# Single edits to a minibinder for the copper chaperone PCu(A)C

The target was the copper chaperone PCu(A)C from an unclassified Leucobacter, possibly a single domain of that protein.

Target sequence: MLHLEHGWVRAGRDDVTGFFGTLHNSSGLEITVRGGRSPAANAVELHDIIQQHDGRKQMTQLANGITIPAQGSITLAPGGLHGMLIGLDHRLNDGERVQIALETNTAHVELTLTARRRPPTTSL

Starting sequence of the 65-residue binder: MKNFKLKKSPEAIRNSKDPEYYEAAFDEVVDLQDEVLAAGDPDFNDLLDELFDLFFFIWENYFRQ

This is the structural model for those sequences.
């Protein structure tokens, strides 16, 4: 039982964009999210930004996905762990609704996110 | 809060073919993006938009390989 709190997709981009928010796992079992699908894009991937030993940052795709503990949460944010929509079929307008199906080790989780230029503002 | 500025110009980033320059630019873009987001100051909304665009540009042209 995953739900995305404060979910959004970065509007105003062609081809590649990100999606963000906080995934809450309200179940008693660990859930692993491996990626997803969207009718709006060719691919849905999970990426992270990892600081290397020399202090440089590197973005990498998490091919094995992310694991959310039972009763836990994980935050997808532009400067860290985040979702990617690759091969958008059109430029996303501000306010547009985007469907994303996350593929997990238990079930597909359907999300509807709103395209925005900036994160939802009320509690940063 | 007062003077957020990207030291590497967006044009220089978009035109570079040097991997070391891309890595340095990515560090600056990510760090500045985090600071501007935390400040929440609308005066820097245009900068934030550019930082997001550069973030994805660097990924597509450097890290995606």
């Amino acid at each position: 039982m995953l739900h995305l709190e404060h979910g959004w997709v970065r509007a105003g981009r062609d081809d590649v964009t990100g999606f963000f928010g906080t995934l809450h796992n309200s179940s008693g079992l660990e859930i692993t999210v491996r990626g997803g699908r969207s009718p709006a894009a060719n691919a849905v991937e999970l990426h992270d930004i990892i600081q290397q030993h020399d202090g440089r940052k590197q973005m990498t795709q998490l091919a094995n996905g992310i694991t959310i503990p039972a009763q836990g949460s994980i935050t997808l944010a532009p400067g860290g762990l985040h979702g990617m929509l690759i091969g958008l079929d059109h430029r996303l307008n501000d306010g547009e609704r985007v469907q994303i199906a996350l593929e997990t080790n238990t079930a597909h989780v359907e999300l509807t996110l709103t395209a925005r230029r900036r994160p939802p503002t009320t509690s940063l | 809060m007062k003077n957020f500025k990207l030291k590497k110009s967006p044009e220089a980033i978009r035109n570079s073919k040097d991997p070391e320059y891309y890595e340095a630019a990515f560090d600056e873009v990510v760090d500045l993006q985090d600071e501007v987001l935390a400040a929440g100051d609308p005066d820097f909304n245009d900068l934030l938009d550019e930082l997001f665009d550069l973030f994805f540009f660097i990924w597509e042209n450097y890290f995606r390989q």

All structures and effects described here were computed, and none was measured.

## D27E

D27E, in binder helix 2, was predicted to be neutral. The starting design, which served as the first reference, could not be placed reliably on the target, so D27 had no contacts to compare. The longer glutamate only grazed target G55 and R56, and the edit was not kept.

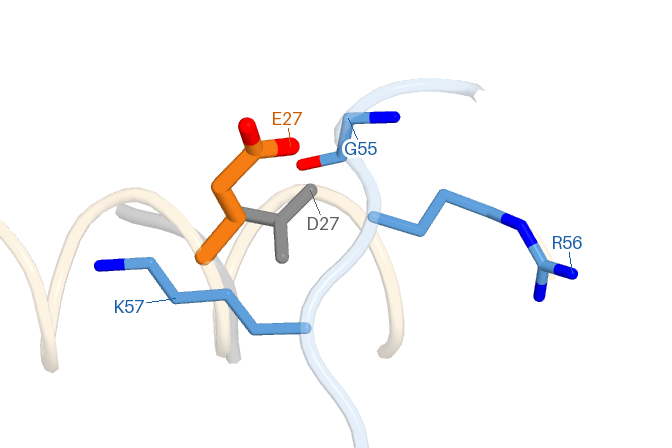
D27E near target G55, R56 and K57, with the old side chain gray, the new one orange and target residues blue. Throughout, dashed lines are the polar contacts of just the one model drawn; a bond that most other predictions lack is treated as absent in the text.

## W59Y

W59Y, in binder helix 3, was predicted to strengthen binding greatly. Whereas the tryptophan design had no dependable placement, the tyrosine settled against target V16, H47, M59 and M84. This largely nonpolar patch probably accommodated a single aromatic ring better than the bulkier indole. The mutant became the reference.

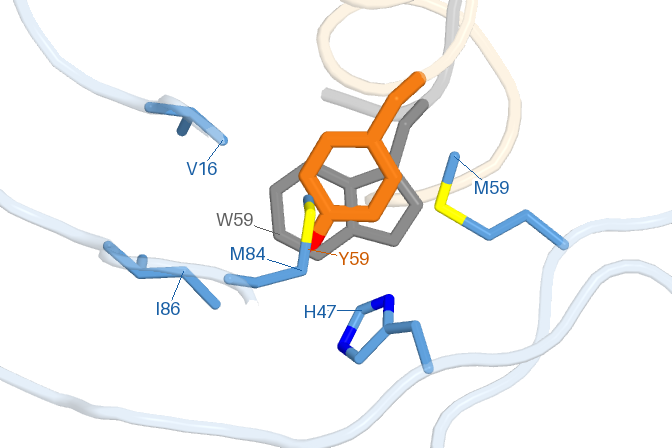
W59Y with target V16, H47, M59, M84 and I86.

## F55L

Computed binding fell sharply with F55L. In the reference, this helix 3 phenylalanine rested against target I49 and M59, but with leucine the binder could no longer be positioned with confidence. Leucine is also hydrophobic, so the loss may have reflected its shape more than its chemistry. F55 was retained.

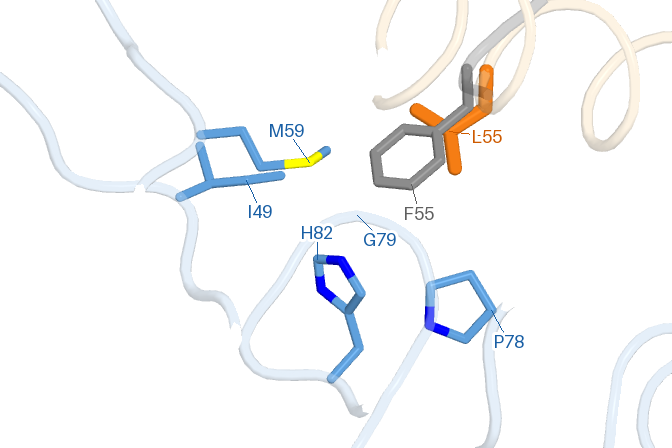
F55L with target I49, M59, P78, G79 and H82.

## L48F

L48F, also in helix 3, was expected to reduce affinity. The leucine lay against target R118, and the phenylalanine reached P119 as well. Other contacts formed, including a backbone hydrogen bond between binder N45 and target R118, but binder D49 and D53 lost their hydrogen bond and salt bridge, respectively, to target R10. The larger ring may have shifted the helix away from that arginine, and the edit was discarded.

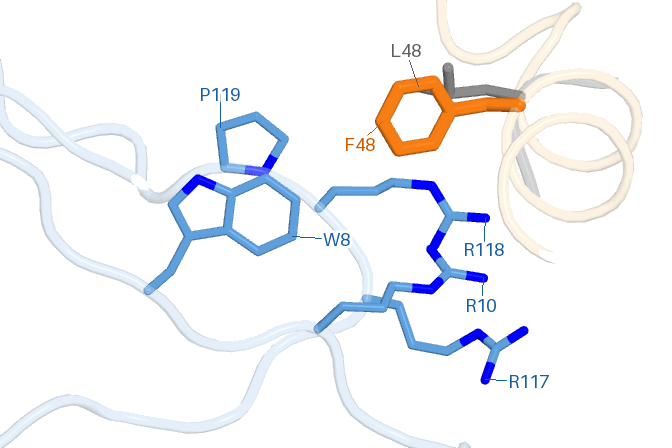
L48F with target W8, R10, R117, R118 and P119.

## A24Y

A24Y left computed binding about the same. The helix 2 alanine only skimmed target R56, whereas the tyrosine lay firmly against it. Binder E23 also moved against R56, but binder D27 lost its salt bridge to that residue. Gains and losses appeared to cancel, and the reference stood.

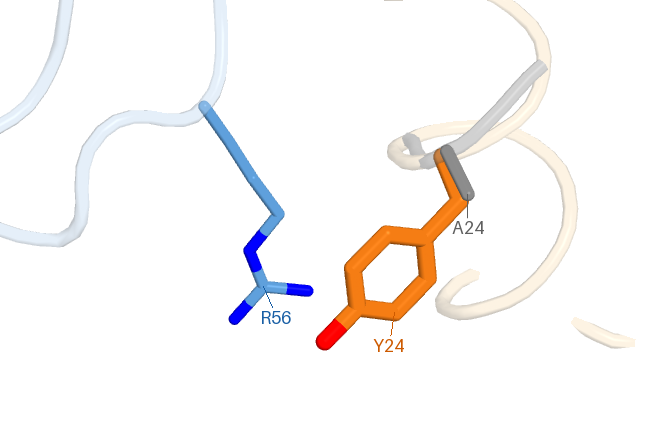
A24Y beside target R56.

## F26H

F26H was predicted to be deleterious. From helix 2, the phenylalanine spanned target I49, K57, Q58 and M59, of which histidine held only K57. The salt bridge to target R56 also passed from binder D27 to E23. A smaller, more polar ring probably covered the nonpolar surface of I49 and M59 poorly, and F26 stayed.

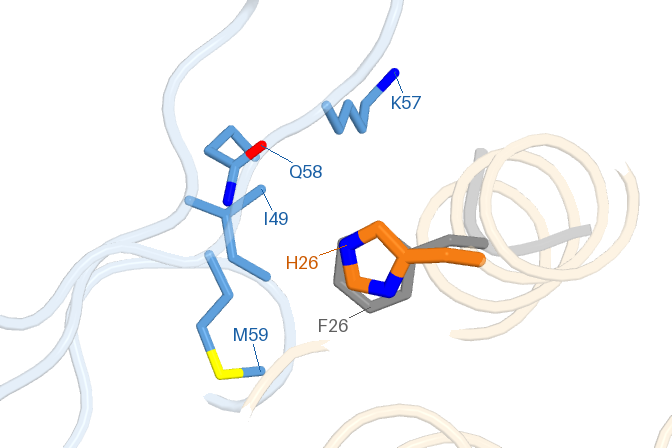
F26H with target I49, K57, Q58 and M59.

## E23N

E23N, in helix 2, was predicted to weaken binding. The glutamate had only marginal contact with target R56, while the asparagine sat closely against it and binder E20 gained a salt bridge there. Binder D49 exchanged its backbone hydrogen bond with target R10 for a salt bridge. These contacts did not readily explain the decline, and the mutant was set aside.

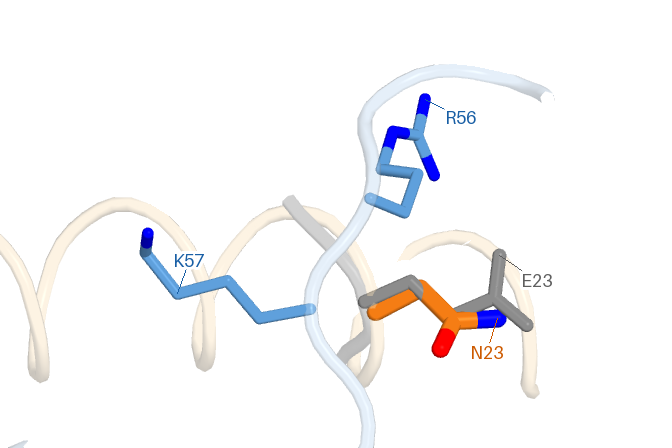
E23N with target R56 and K57.

## D27T

D27T was expected to enhance affinity substantially. The aspartate had lain against target R56, formed a salt bridge with it and hydrogen-bonded to the backbone of target K57. Threonine kept only the backbone bond, and binder V30 lost contact with target I49.

The contacts alone therefore did not account for the gain. A short, uncharged hydroxyl side chain may have met the target strand at a lower cost in displaced water than a carboxylate. This would fit the lack of benefit from D27E, although that edit preceded W59Y. The reference now carried W59Y + D27T.

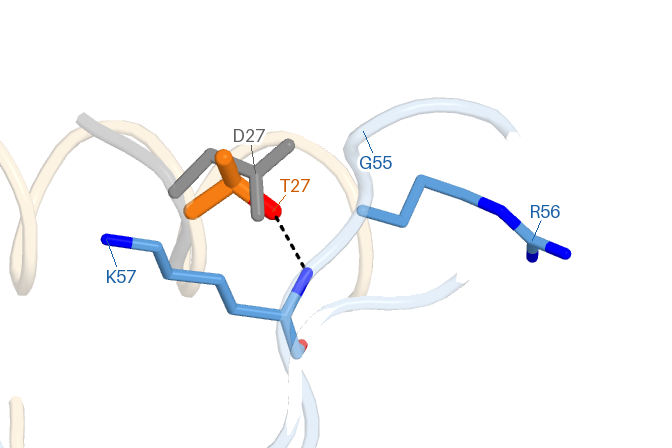
D27T with target G55, R56 and K57.

## K2P

K2P made no appreciable difference to computed binding. Neither lysine nor proline made a lasting contact with the target from this loop at the binder's N-terminus, which probably explained the indifference. The edit was not carried forward.

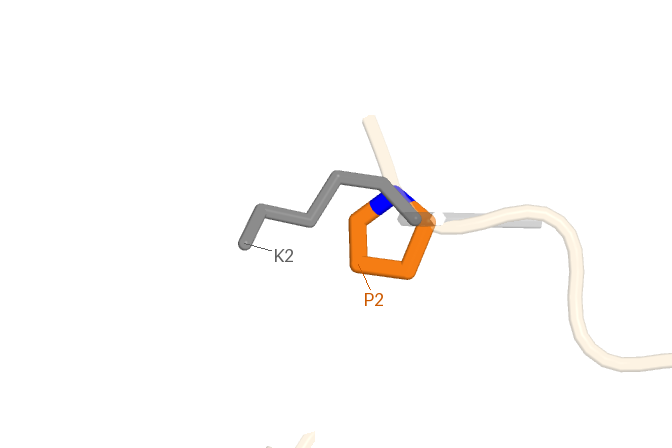
K2P, with no target residue near enough to be drawn.

## E23S

Computed binding went up with E23S. In the reference containing T27, binder E23 lay against target R56 and formed a salt bridge with it, which serine replaced with a hydrogen bond. Since asparagine had been predicted to be deleterious here, albeit before D27T, removing the charge was unlikely to be the whole explanation. The compact hydroxyl may simply have fitted better beside the arginine. The reference became W59Y + D27T + E23S.

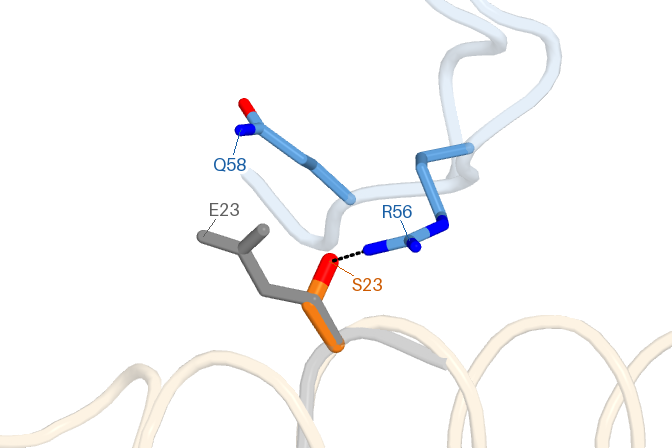
E23S with target R56 and Q58.

## D34N

D34N was predicted to reduce affinity. The helix 2 aspartate made only glancing contact with target K57 and G79, and the asparagine only with G79. So small a change in contacts explained little, though the acid may have offered a longer-range attraction to the lysine. D34 was kept.

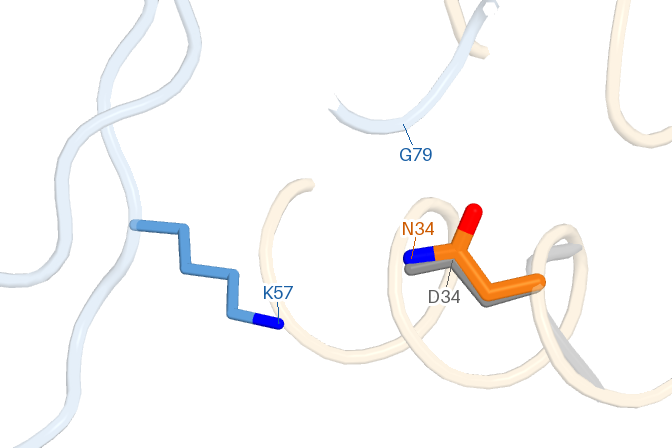
D34N with target K57 and G79.

## F55I

F55I was predicted to be neutral. Isoleucine gave up the phenylalanine's contact with target I49 and only brushed M59, and binder F56 lost contact with target R10. In possible compensation, binder V30 moved against I49 and binder D49 formed a salt bridge with R10.

An aromatic ring thus did not appear essential here. The contrast with F55L could have arisen from the different branching of the side chains, or because this reference already contained T27 and S23. The edit was not adopted.

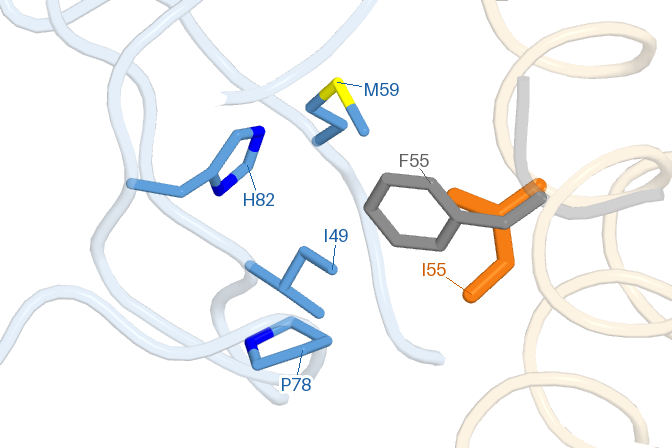
F55I with target I49, M59, P78 and H82.

## Q33N

With Q33N, expected affinity was essentially unchanged. The helix 2 glutamine lightly touched target P78 and G79, and the shorter asparagine only P78. Binder F52 gained contact with target F20 and binder D49 a salt bridge with target R10, while binder V30 left target K57. The amide seemed to contribute little at either length, and Q33 remained.

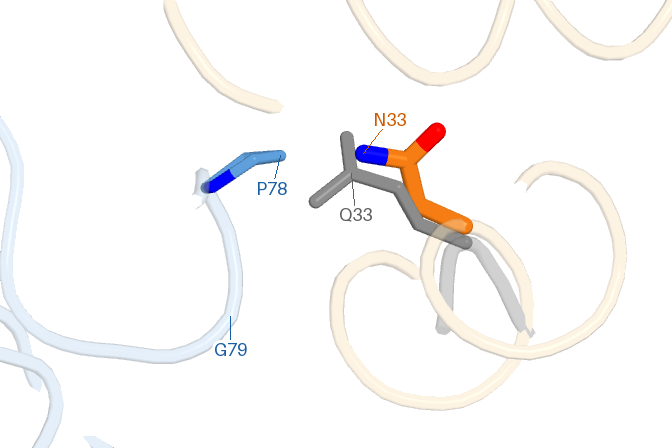
Q33N with target P78 and G79.

## F63K

F63K lowered computed binding. Near the end of helix 3, the phenylalanine had covered target Q58 and M59, whereas lysine found no stable partner. New contacts elsewhere, including binder T27 with target R56, did not make up the difference. The loss of nonpolar cover over the methionine was the likely cause, and the edit was dropped.

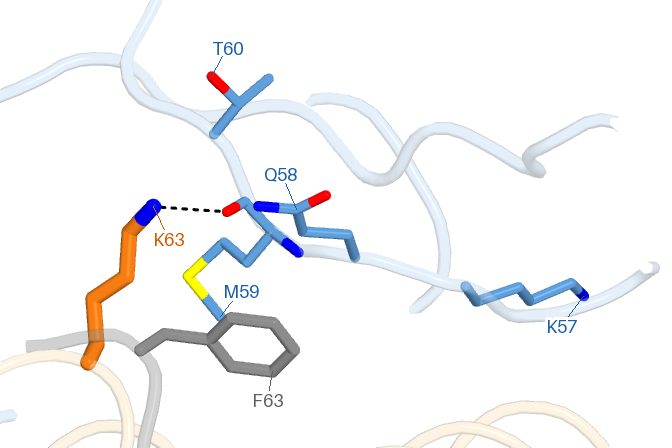
F63K with target K57, Q58, M59 and T60.

## Q33V

Q33V was expected neither to enhance nor to reduce affinity. Valine made fuller contact with target P78 than glutamine had, and binder D34 and N45 gained hydrogen bonds involving the backbone at target G79 and R118, respectively. However, binder D49 and D53 lost their polar links to target R10, and binder F55 left target I49. As with Q33N, the interface seemed to rearrange without net benefit, so the reference was unchanged.

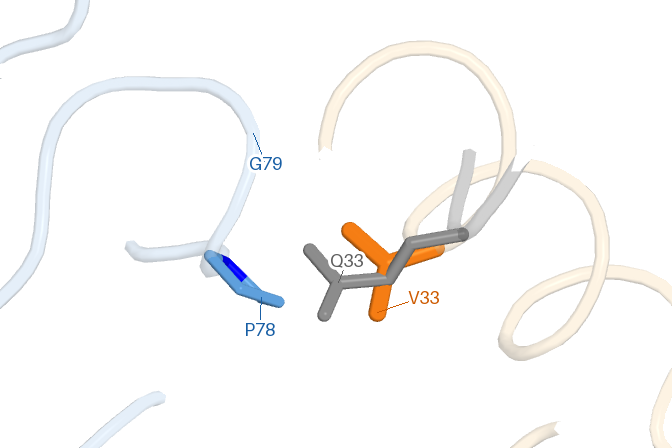
Q33V with target P78 and G79.

## F26L

F26L was predicted to weaken binding. Leucine preserved the phenylalanine's contacts with target K57, Q58 and M59 but did not reach I49. Binder S23 also traded its hydrogen bond to target R56 for one to the K57 backbone. Together with F26H, this suggested that the site needed both the breadth and the nonpolar character of a phenyl ring. The mutant was not retained.

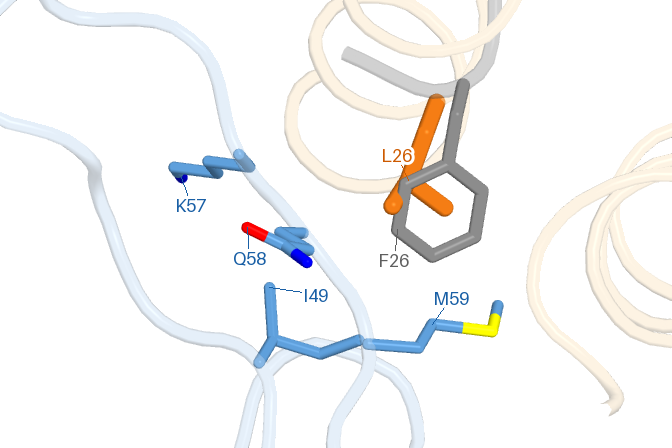
F26L with target I49, K57, Q58 and M59.

## F26D

F26D was predicted to be strongly deleterious. Aspartate lost the phenylalanine's contact with target I49 and scarcely reached K57, Q58 and M59. Despite some gains elsewhere, binder L48 and F56 also disengaged from target R118 and R10, respectively. Being both short and charged, aspartate probably suited this site even less than histidine or leucine, despite the neighboring lysine. F26 again stayed.

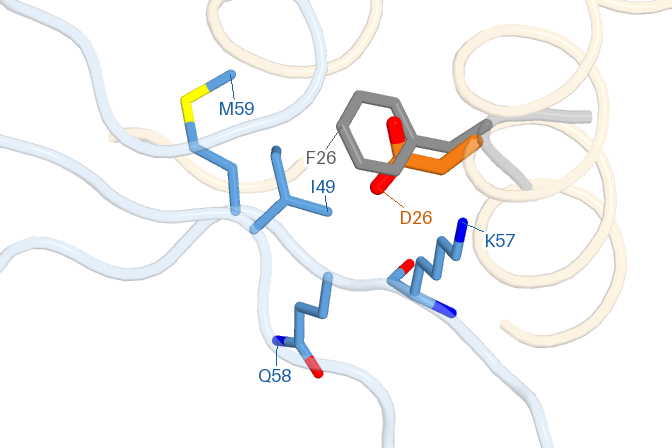
F26D with target I49, K57, Q58 and M59.

## D49L

Computed binding went down with D49L. The helix 3 aspartate had formed salt bridges with target R117 and R118 and a backbone hydrogen bond with target R10. Leucine lay against R117 and R118 but made none of these bonds, and binder F55 gained contact with target H82. Nonpolar contact was apparently a poor substitute for charge pairing in this arginine cluster, and the edit was discarded.

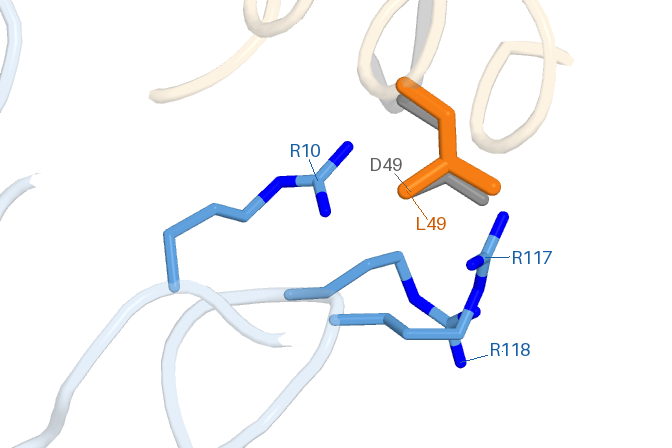
D49L with target R10, R117 and R118.

## D31S

D31S had no clear effect on predicted binding. The helix 2 aspartate formed a salt bridge with target K57, which serine only just reached. That charge pair seemed to add little, perhaps because water competed for both partners. The reference kept D31.

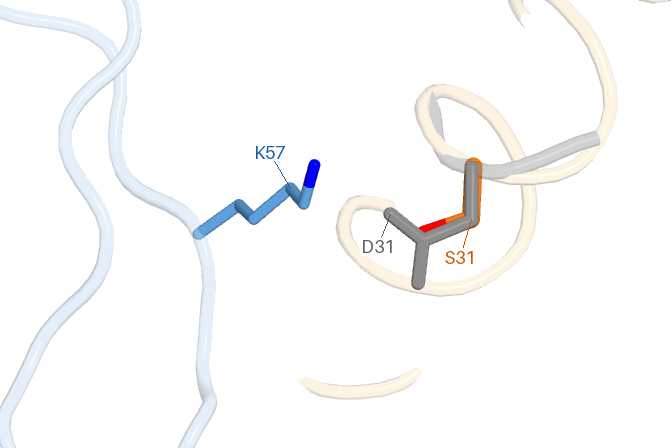
D31S beside target K57.

## The resulting design

The best design overall was W59Y + D27T + E23S. It had a confidently modelled interface and was predicted to bind far more strongly than the starting design.

Its sequence: MKNFKLKKSPEAIRNSKDPEYYSAAFTEVVDLQDEVLAAGDPDFNDLLDELFDLFFFIYENYFRQ

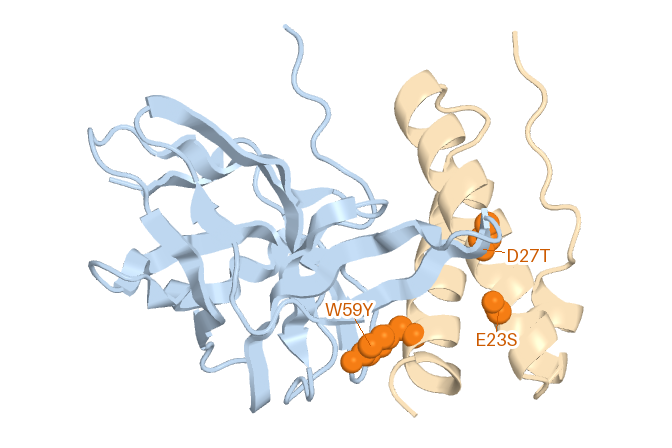
The final complex, with the target pale blue, the binder pale orange and the side chains that differ from the start shown as orange spheres.

## What the target wanted from a binder

The predictions favored aromatic side chains around target M59. Tyrosine at binder position 59, which also met target V16, H47 and M84, was much preferred to tryptophan. Phenylalanine outperformed every replacement tried at binder position 26, and outperformed lysine at 63. At binder position 55, phenylalanine or isoleucine was acceptable, whereas leucine fared very poorly in an earlier reference. Binder F52, against target W8, R10 and P78, and F56, against target R10, R13, T17, G18 and M84, extended this surface but were never edited.

Beside target R56 and K57, the predictions favored small hydroxyl side chains, serine at binder position 23 and threonine at 27, over acids that formed salt bridges. Negative charge was preferred at binder position 49, facing target R117 and R118, and less explicably at 34. Binder E20, D53, E60 and R64 made further salt bridges of untested value. The edits tried at binder positions 2, 24, 31 and 33 changed little.

The predictions argued against smaller or polar residues at binder position 26, asparagine at 23 or 34, phenylalanine at 48, and the loss of the acid at 49 or the ring at 63. On this target, side chains that fitted their site appeared to matter more than simply adding contacts or pairing every charge.